# Editing a minibinder against a DUF669 protein

The target is a DUF669 domain-containing protein from Bacillales, possibly a single domain of it. The binding site spans strands, loops and a helical stretch, with aromatic side chains set among charged ones. All structures and binding outcomes here were computed, not measured.

Target sequence: MAIKLNLNQEVKEAPQQIKAGEYEVTATNFDTKVVGDKNVISFEYEIRDDVEQEFQGRKIFQDDFFCTEKALWKIENASIAAGFTEEESEFEKYTEWAKAFLNKKLRLVVKYEEANNGKEYLRVKYYNKSRVAPPAPVDIDESELPF

Starting binder, 79 residues in three helices: GNYYDNYYVFLGILPSAVSEVLLDYLEEKGISPKDVEFTEELVDEITRRVVKKFGYKGSIELLRKEVKEDLRIVIEFYQ

Each candidate was made from the parent, the best design up to that point, and compared with it.

## 1. E69M/D70W

In the binder's third helix, E69 formed salt bridges with target K111 and K125, and D70 with K125. The predicted effect was strongly negative. Both replacements rested against K125, and W70 hydrogen-bonded to target E113, but the salt bridges were gone. These lysines probably prefer acidic partners.

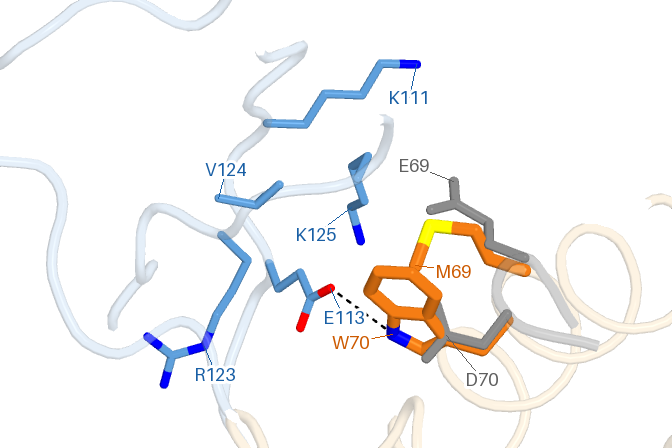
E69M/D70W near target K111, E113 and K125, with old side chains gray, new ones orange and target residues blue. Only one of the repeated predictions is pictured each time, with dashes for its possible hydrogen bonds; the text goes by what most predictions agree on, which may be fewer bonds.

## 2. L11K/S19V

In the first helix, binder L11 grazed target A115, Y121 and R123, while S19 hydrogen-bonded to target W73 and the K70 backbone. The pair was predicted to impair binding severely, and no reliable pose emerged. Valine cannot make serine's side-chain hydrogen bonds, and lysine brings positive charge toward R123, so either could have been responsible.

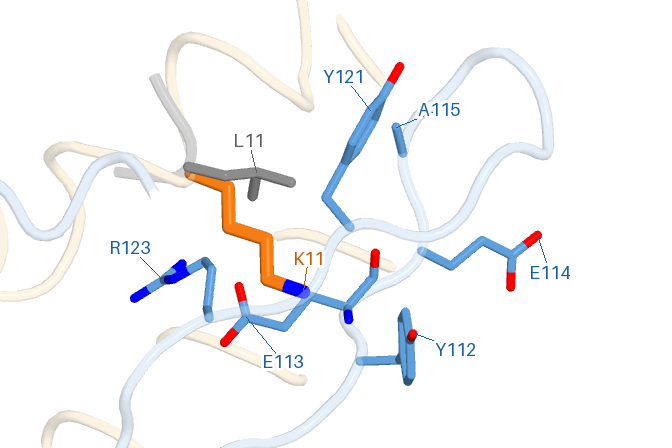
L11K overlaid on the parent's pose, near target E113, A115, Y121 and R123.

## 3. E66N/I73E

Binder E66 lay against the similarly charged target E113, and I73 against target W73 and Y126. The modelled interface deteriorated. N66 made little contact, while E73 still met both rings. Placing a carboxylate on that aromatic surface was the likelier cost.

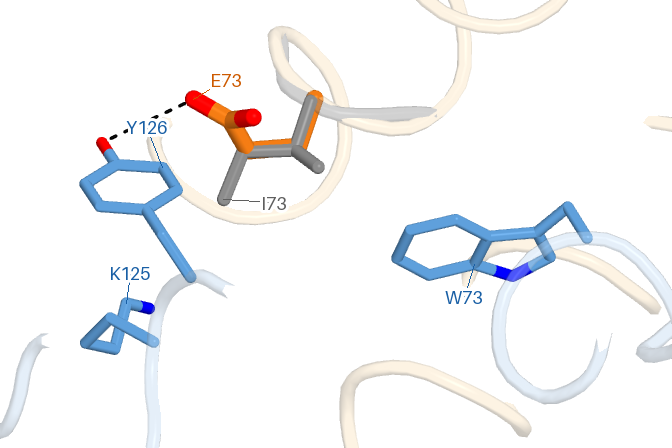
I73E beside target W73, K125 and Y126.

## 4. Y4W/P15E

Binder Y4, in the opening loop, hydrogen-bonded to target Y121, and P15 sat against target W73 and K74. The calculation disfavored this candidate. W4 found no lasting partner, although E15 kept the W73 contact and added a salt bridge to K74. That bridge may not have compensated for losing the Y121 contact or proline's rigidity.

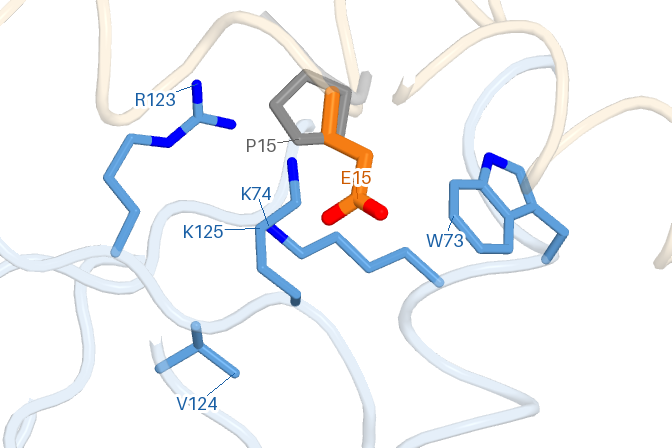
P15E near target W73, K74 and R123.

## 5. Y7F/F77M

Binder Y7 leaned on target A115 and N116, and F77, in the third helix, on target W73, E76 and N77. These edits were predicted to be highly damaging, leaving the binder's placement uncertain. The missing hydroxyl at 7 or the swap of a rigid ring for a flexible chain at 77 might explain it.

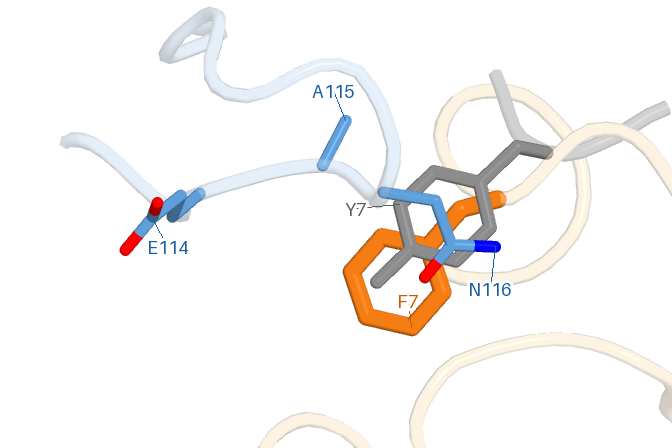
Y7F beside target E114, A115 and N116.

## 6. Y4F/E66D

These edits removed the hydroxyl from binder Y4, the partner of target Y121, and shortened binder E66 beside target E113. They were predicted to be tolerated, with no real gain, and the parent stayed. F4 lost its contact, D66 remained near E113, and binder E69 lost its bridge to target K125. Y4's hydrogen bond thus looked dispensable, shifting suspicion in candidate 4 toward P15E or tryptophan's bulk.

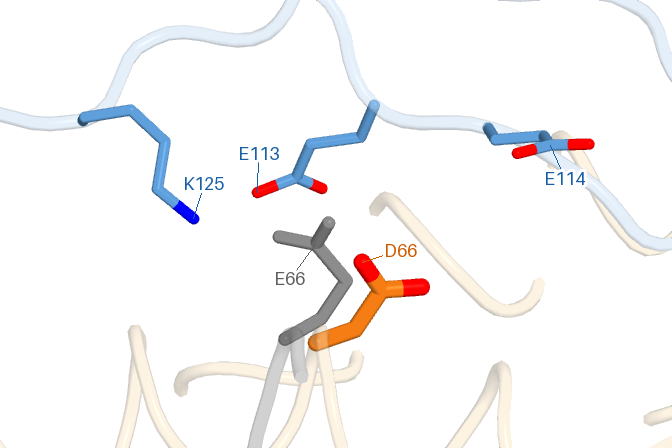
E66D near target E113, E114 and K125.

## 7. D5Y/S16N

Binder D5 had no stable contact with the target, whereas S16, in the first helix, touched target F66 and hydrogen-bonded to its backbone. The modelled interface improved, and this candidate became the parent. Y5 also stayed clear of the target. N16 bonded to the backbones of both target D64 and F66 and nestled against F65, F66 and A71. Its longer amide, able to donate and accept hydrogen bonds, plausibly suited that exposed backbone, though neither edit was tested alone.

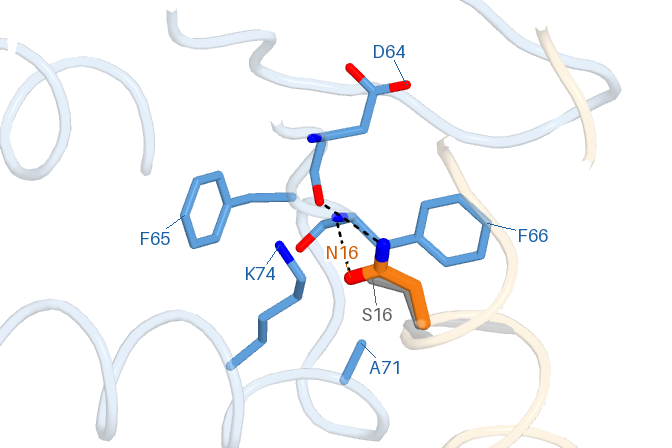
S16N among target D64, F65, F66 and A71.

## 8. L11K/F54M

Binder L11 now rested on target A115, and F54, in the second helix, on target F66. The calculation strongly disfavored the pair and gave no dependable pose. A second large loss involving L11K made lysine suspect here, although removing the aromatic contact with F66 could also have mattered.

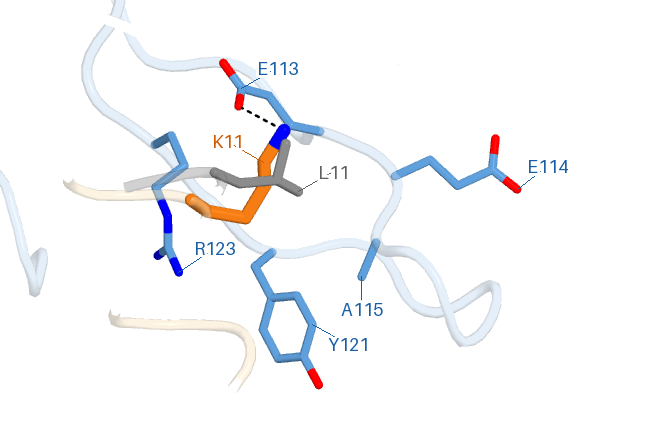
L11K near target E113, A115, Y121 and R123.

## 9. L11Y/E66Q

Here binder L11, against target A115, became aromatic, and E66, against target E113, became neutral. The predicted effect was negligible, so the parent was kept. Y11 only brushed target R123, and Q66 hydrogen-bonded to the target E114 backbone. Leucine was apparently not essential at 11, and relieving the charge repulsion at 66 brought no net gain in this pairing.

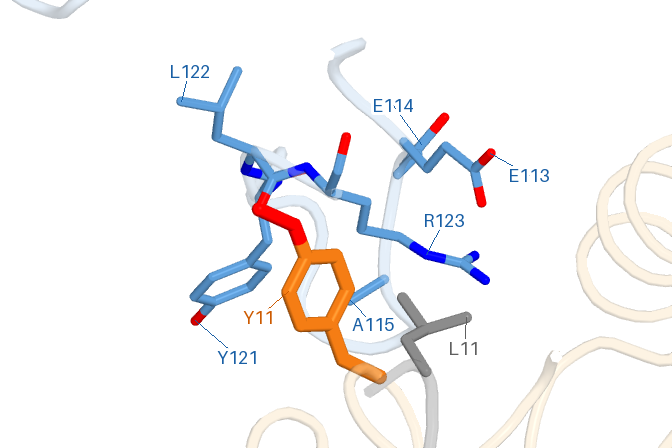
L11Y near target A115, Y121 and R123.

## 10. I13V/V74Q

Binder I13, in the first helix, fitted against target V35, D64 and F66, while V74, in the third, touched target W73. The modelled interface deteriorated sharply, with no trustworthy pose. Shrinking one hydrophobic side chain and making the other polar probably loosened the fit around the target's rings.

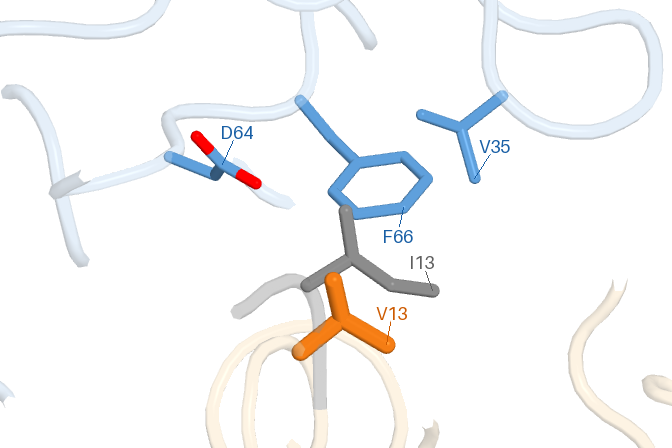
I13V beside target V35, D64 and F66.

## 11. Y4W/E20A

Binder Y4 had no persistent contact in this parent. E20, in the first helix, formed a salt bridge with target K38, hydrogen-bonded to T68 and lay against F66 and K70. The edits were predicted to be very damaging, and the pose became unreliable. Alanine can make neither polar interaction, so E20A seemed the likelier cause, although Y4W had also appeared in an earlier loss.

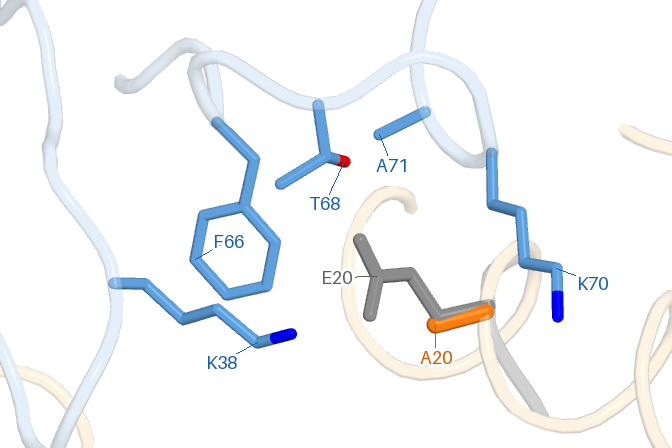
E20A overlaid on the parent's pose, near target K38, F66, T68 and K70.

## 12. G12N/L23F

In the first helix, binder G12 skimmed target Q62, D64 and R123, and L23 lay along target K70. The pair was predicted to be advantageous and was carried into the new parent. N12 remained peripheral and F23 still met K70. Elsewhere, binder S19, F77 and Y78 gained contacts with target A71, I80 and W73, respectively, while binder Y8 lost its hydrogen bonds to target Q62 and R123. The binder may have settled closer to the target's helical stretch, but the contacts did not reveal which edit helped.

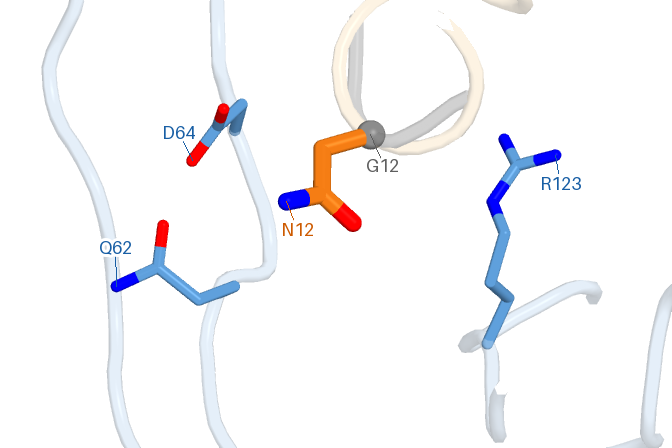
G12N near target Q62, D64 and R123.

## 13. E20R/I73V

This candidate reversed the charge of binder E20, the partner of target K38, and trimmed binder I73, which touched target W73, K125 and Y126. The predicted effect was heavily negative, and no convincing pose was found. Arginine would likely be repelled by target K38 and K70, and valine would cover less of the aromatic patch.

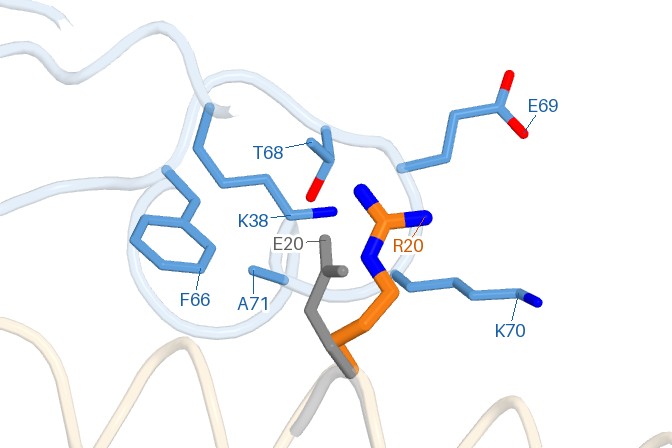
E20R overlaid on the parent's pose, near target K38, T68 and K70.

## 14. E20Q/E66R

Binder E20, bridging to target K38, became an amide, and E66, beside target E113, became positive. Predicted binding was greatly impaired, with the binding mode unresolved. Glutamine keeps glutamate's size, which suggested that the charge at 20 mattered. Arginine at 66 could have contributed too, despite its apparent match to E113.

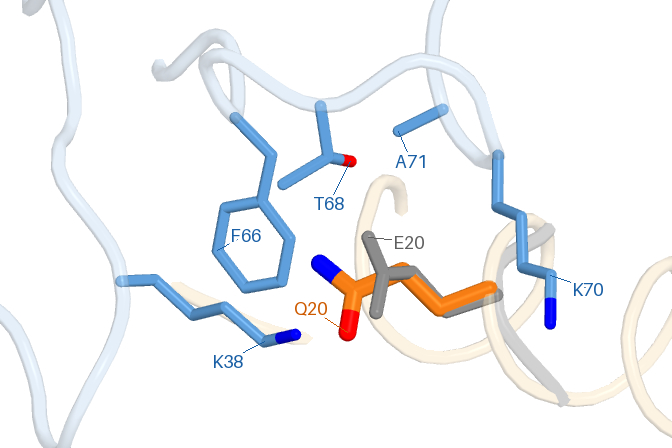
E20Q overlaid on the parent's pose, near target K38, F66 and T68.

## 15. E20A/F23W

Binder E20 engaged target K38 and T68, and F23, a helical turn away, contacted target K70. The calculation disfavored the edits by a wide margin and could not place the binder reliably. Every replacement of E20 had accompanied a large loss, whatever the other edit, so this said little about tryptophan at 23.

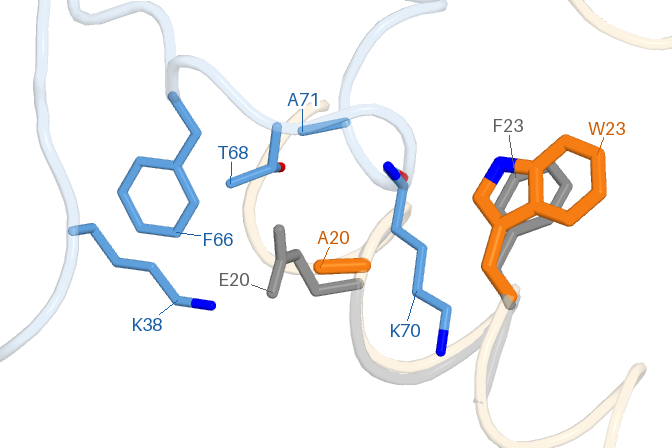
E20A/F23W overlaid on the parent's pose, near target K38, T68 and K70.

## 16. V74K/F77G

Binder V74 and F77 both touched target W73, with F77 also reaching E76, N77 and I80. The modelled interface deteriorated drastically, and no credible pose remained. The edits probably stripped hydrophobic cover from W73, and glycine may also have destabilized the binder's helix.

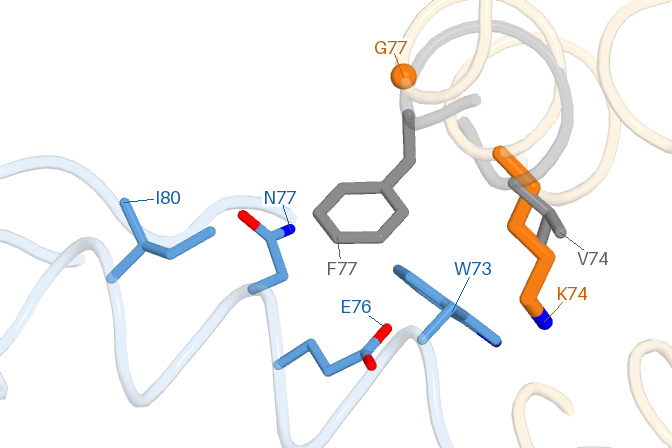
V74K/F77G overlaid on the parent's pose, near target W73, E76, N77 and I80.

## 17. Y3F/F77H

Binder Y3, in the opening loop, touched target G36, and F77 lay across target W73, E76, N77 and I80. The pair was predicted to be tolerated, leaving the parent in place. F3 kept its contact. H77 still met W73 and traded the I80 contact for hydrogen bonds to target E76 and N77. Set beside methionine and glycine, this suggested that a flat ring suits position 77.

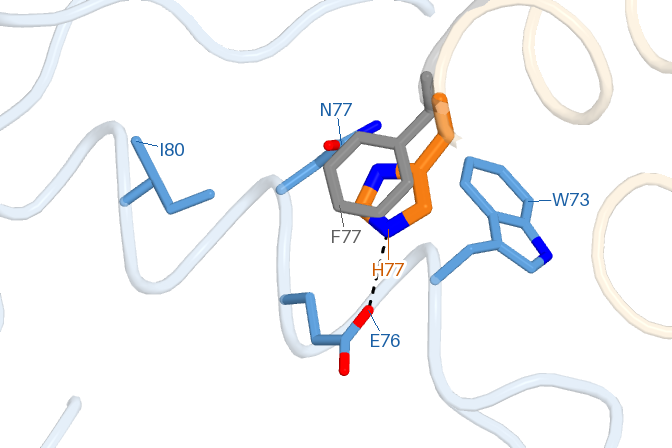
F77H beside target W73, E76, N77 and I80.

## The final design

Candidate 12 was the best overall, carrying D5Y/G12N/S16N/L23F. The calculation favored it strongly over the starting binder and modelled its interface with confidence.

Final sequence: GNYYYNYYVFLNILPNAVSEVLFDYLEEKGISPKDVEFTEELVDEITRRVVKKFGYKGSIELLRKEVKEDLRIVIEFYQ

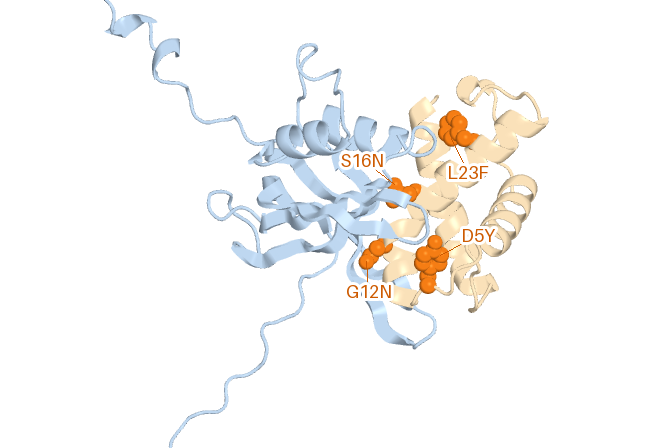
The final complex, with the target pale blue, the binder pale orange and side chains that differ from the start as orange spheres.

## What this target wants

Edits always came in pairs, so single-position preferences remain inferences. The predictions most consistently favor glutamate at binder position 20, facing target K38 and T68. They also favor N16 against the target backbone at D64 and F66, F23 along target K70, and acids at binder 69 and 70 for target K111 and K125.

Around the target's aromatic residues, the predictions favor hydrophobic cover: binder I13 and F54 on target F66, and binder I73, V74 and a ring at 77 on target W73. Binder S19 adds a hydrogen bond to that tryptophan and is probably worth keeping.

Modest changes at binder positions 3, 4 and 66 appear tolerable. The predictions argue against replacing E20, putting lysine at 11, or making the side chains at 13, 73 and 74 smaller or more polar.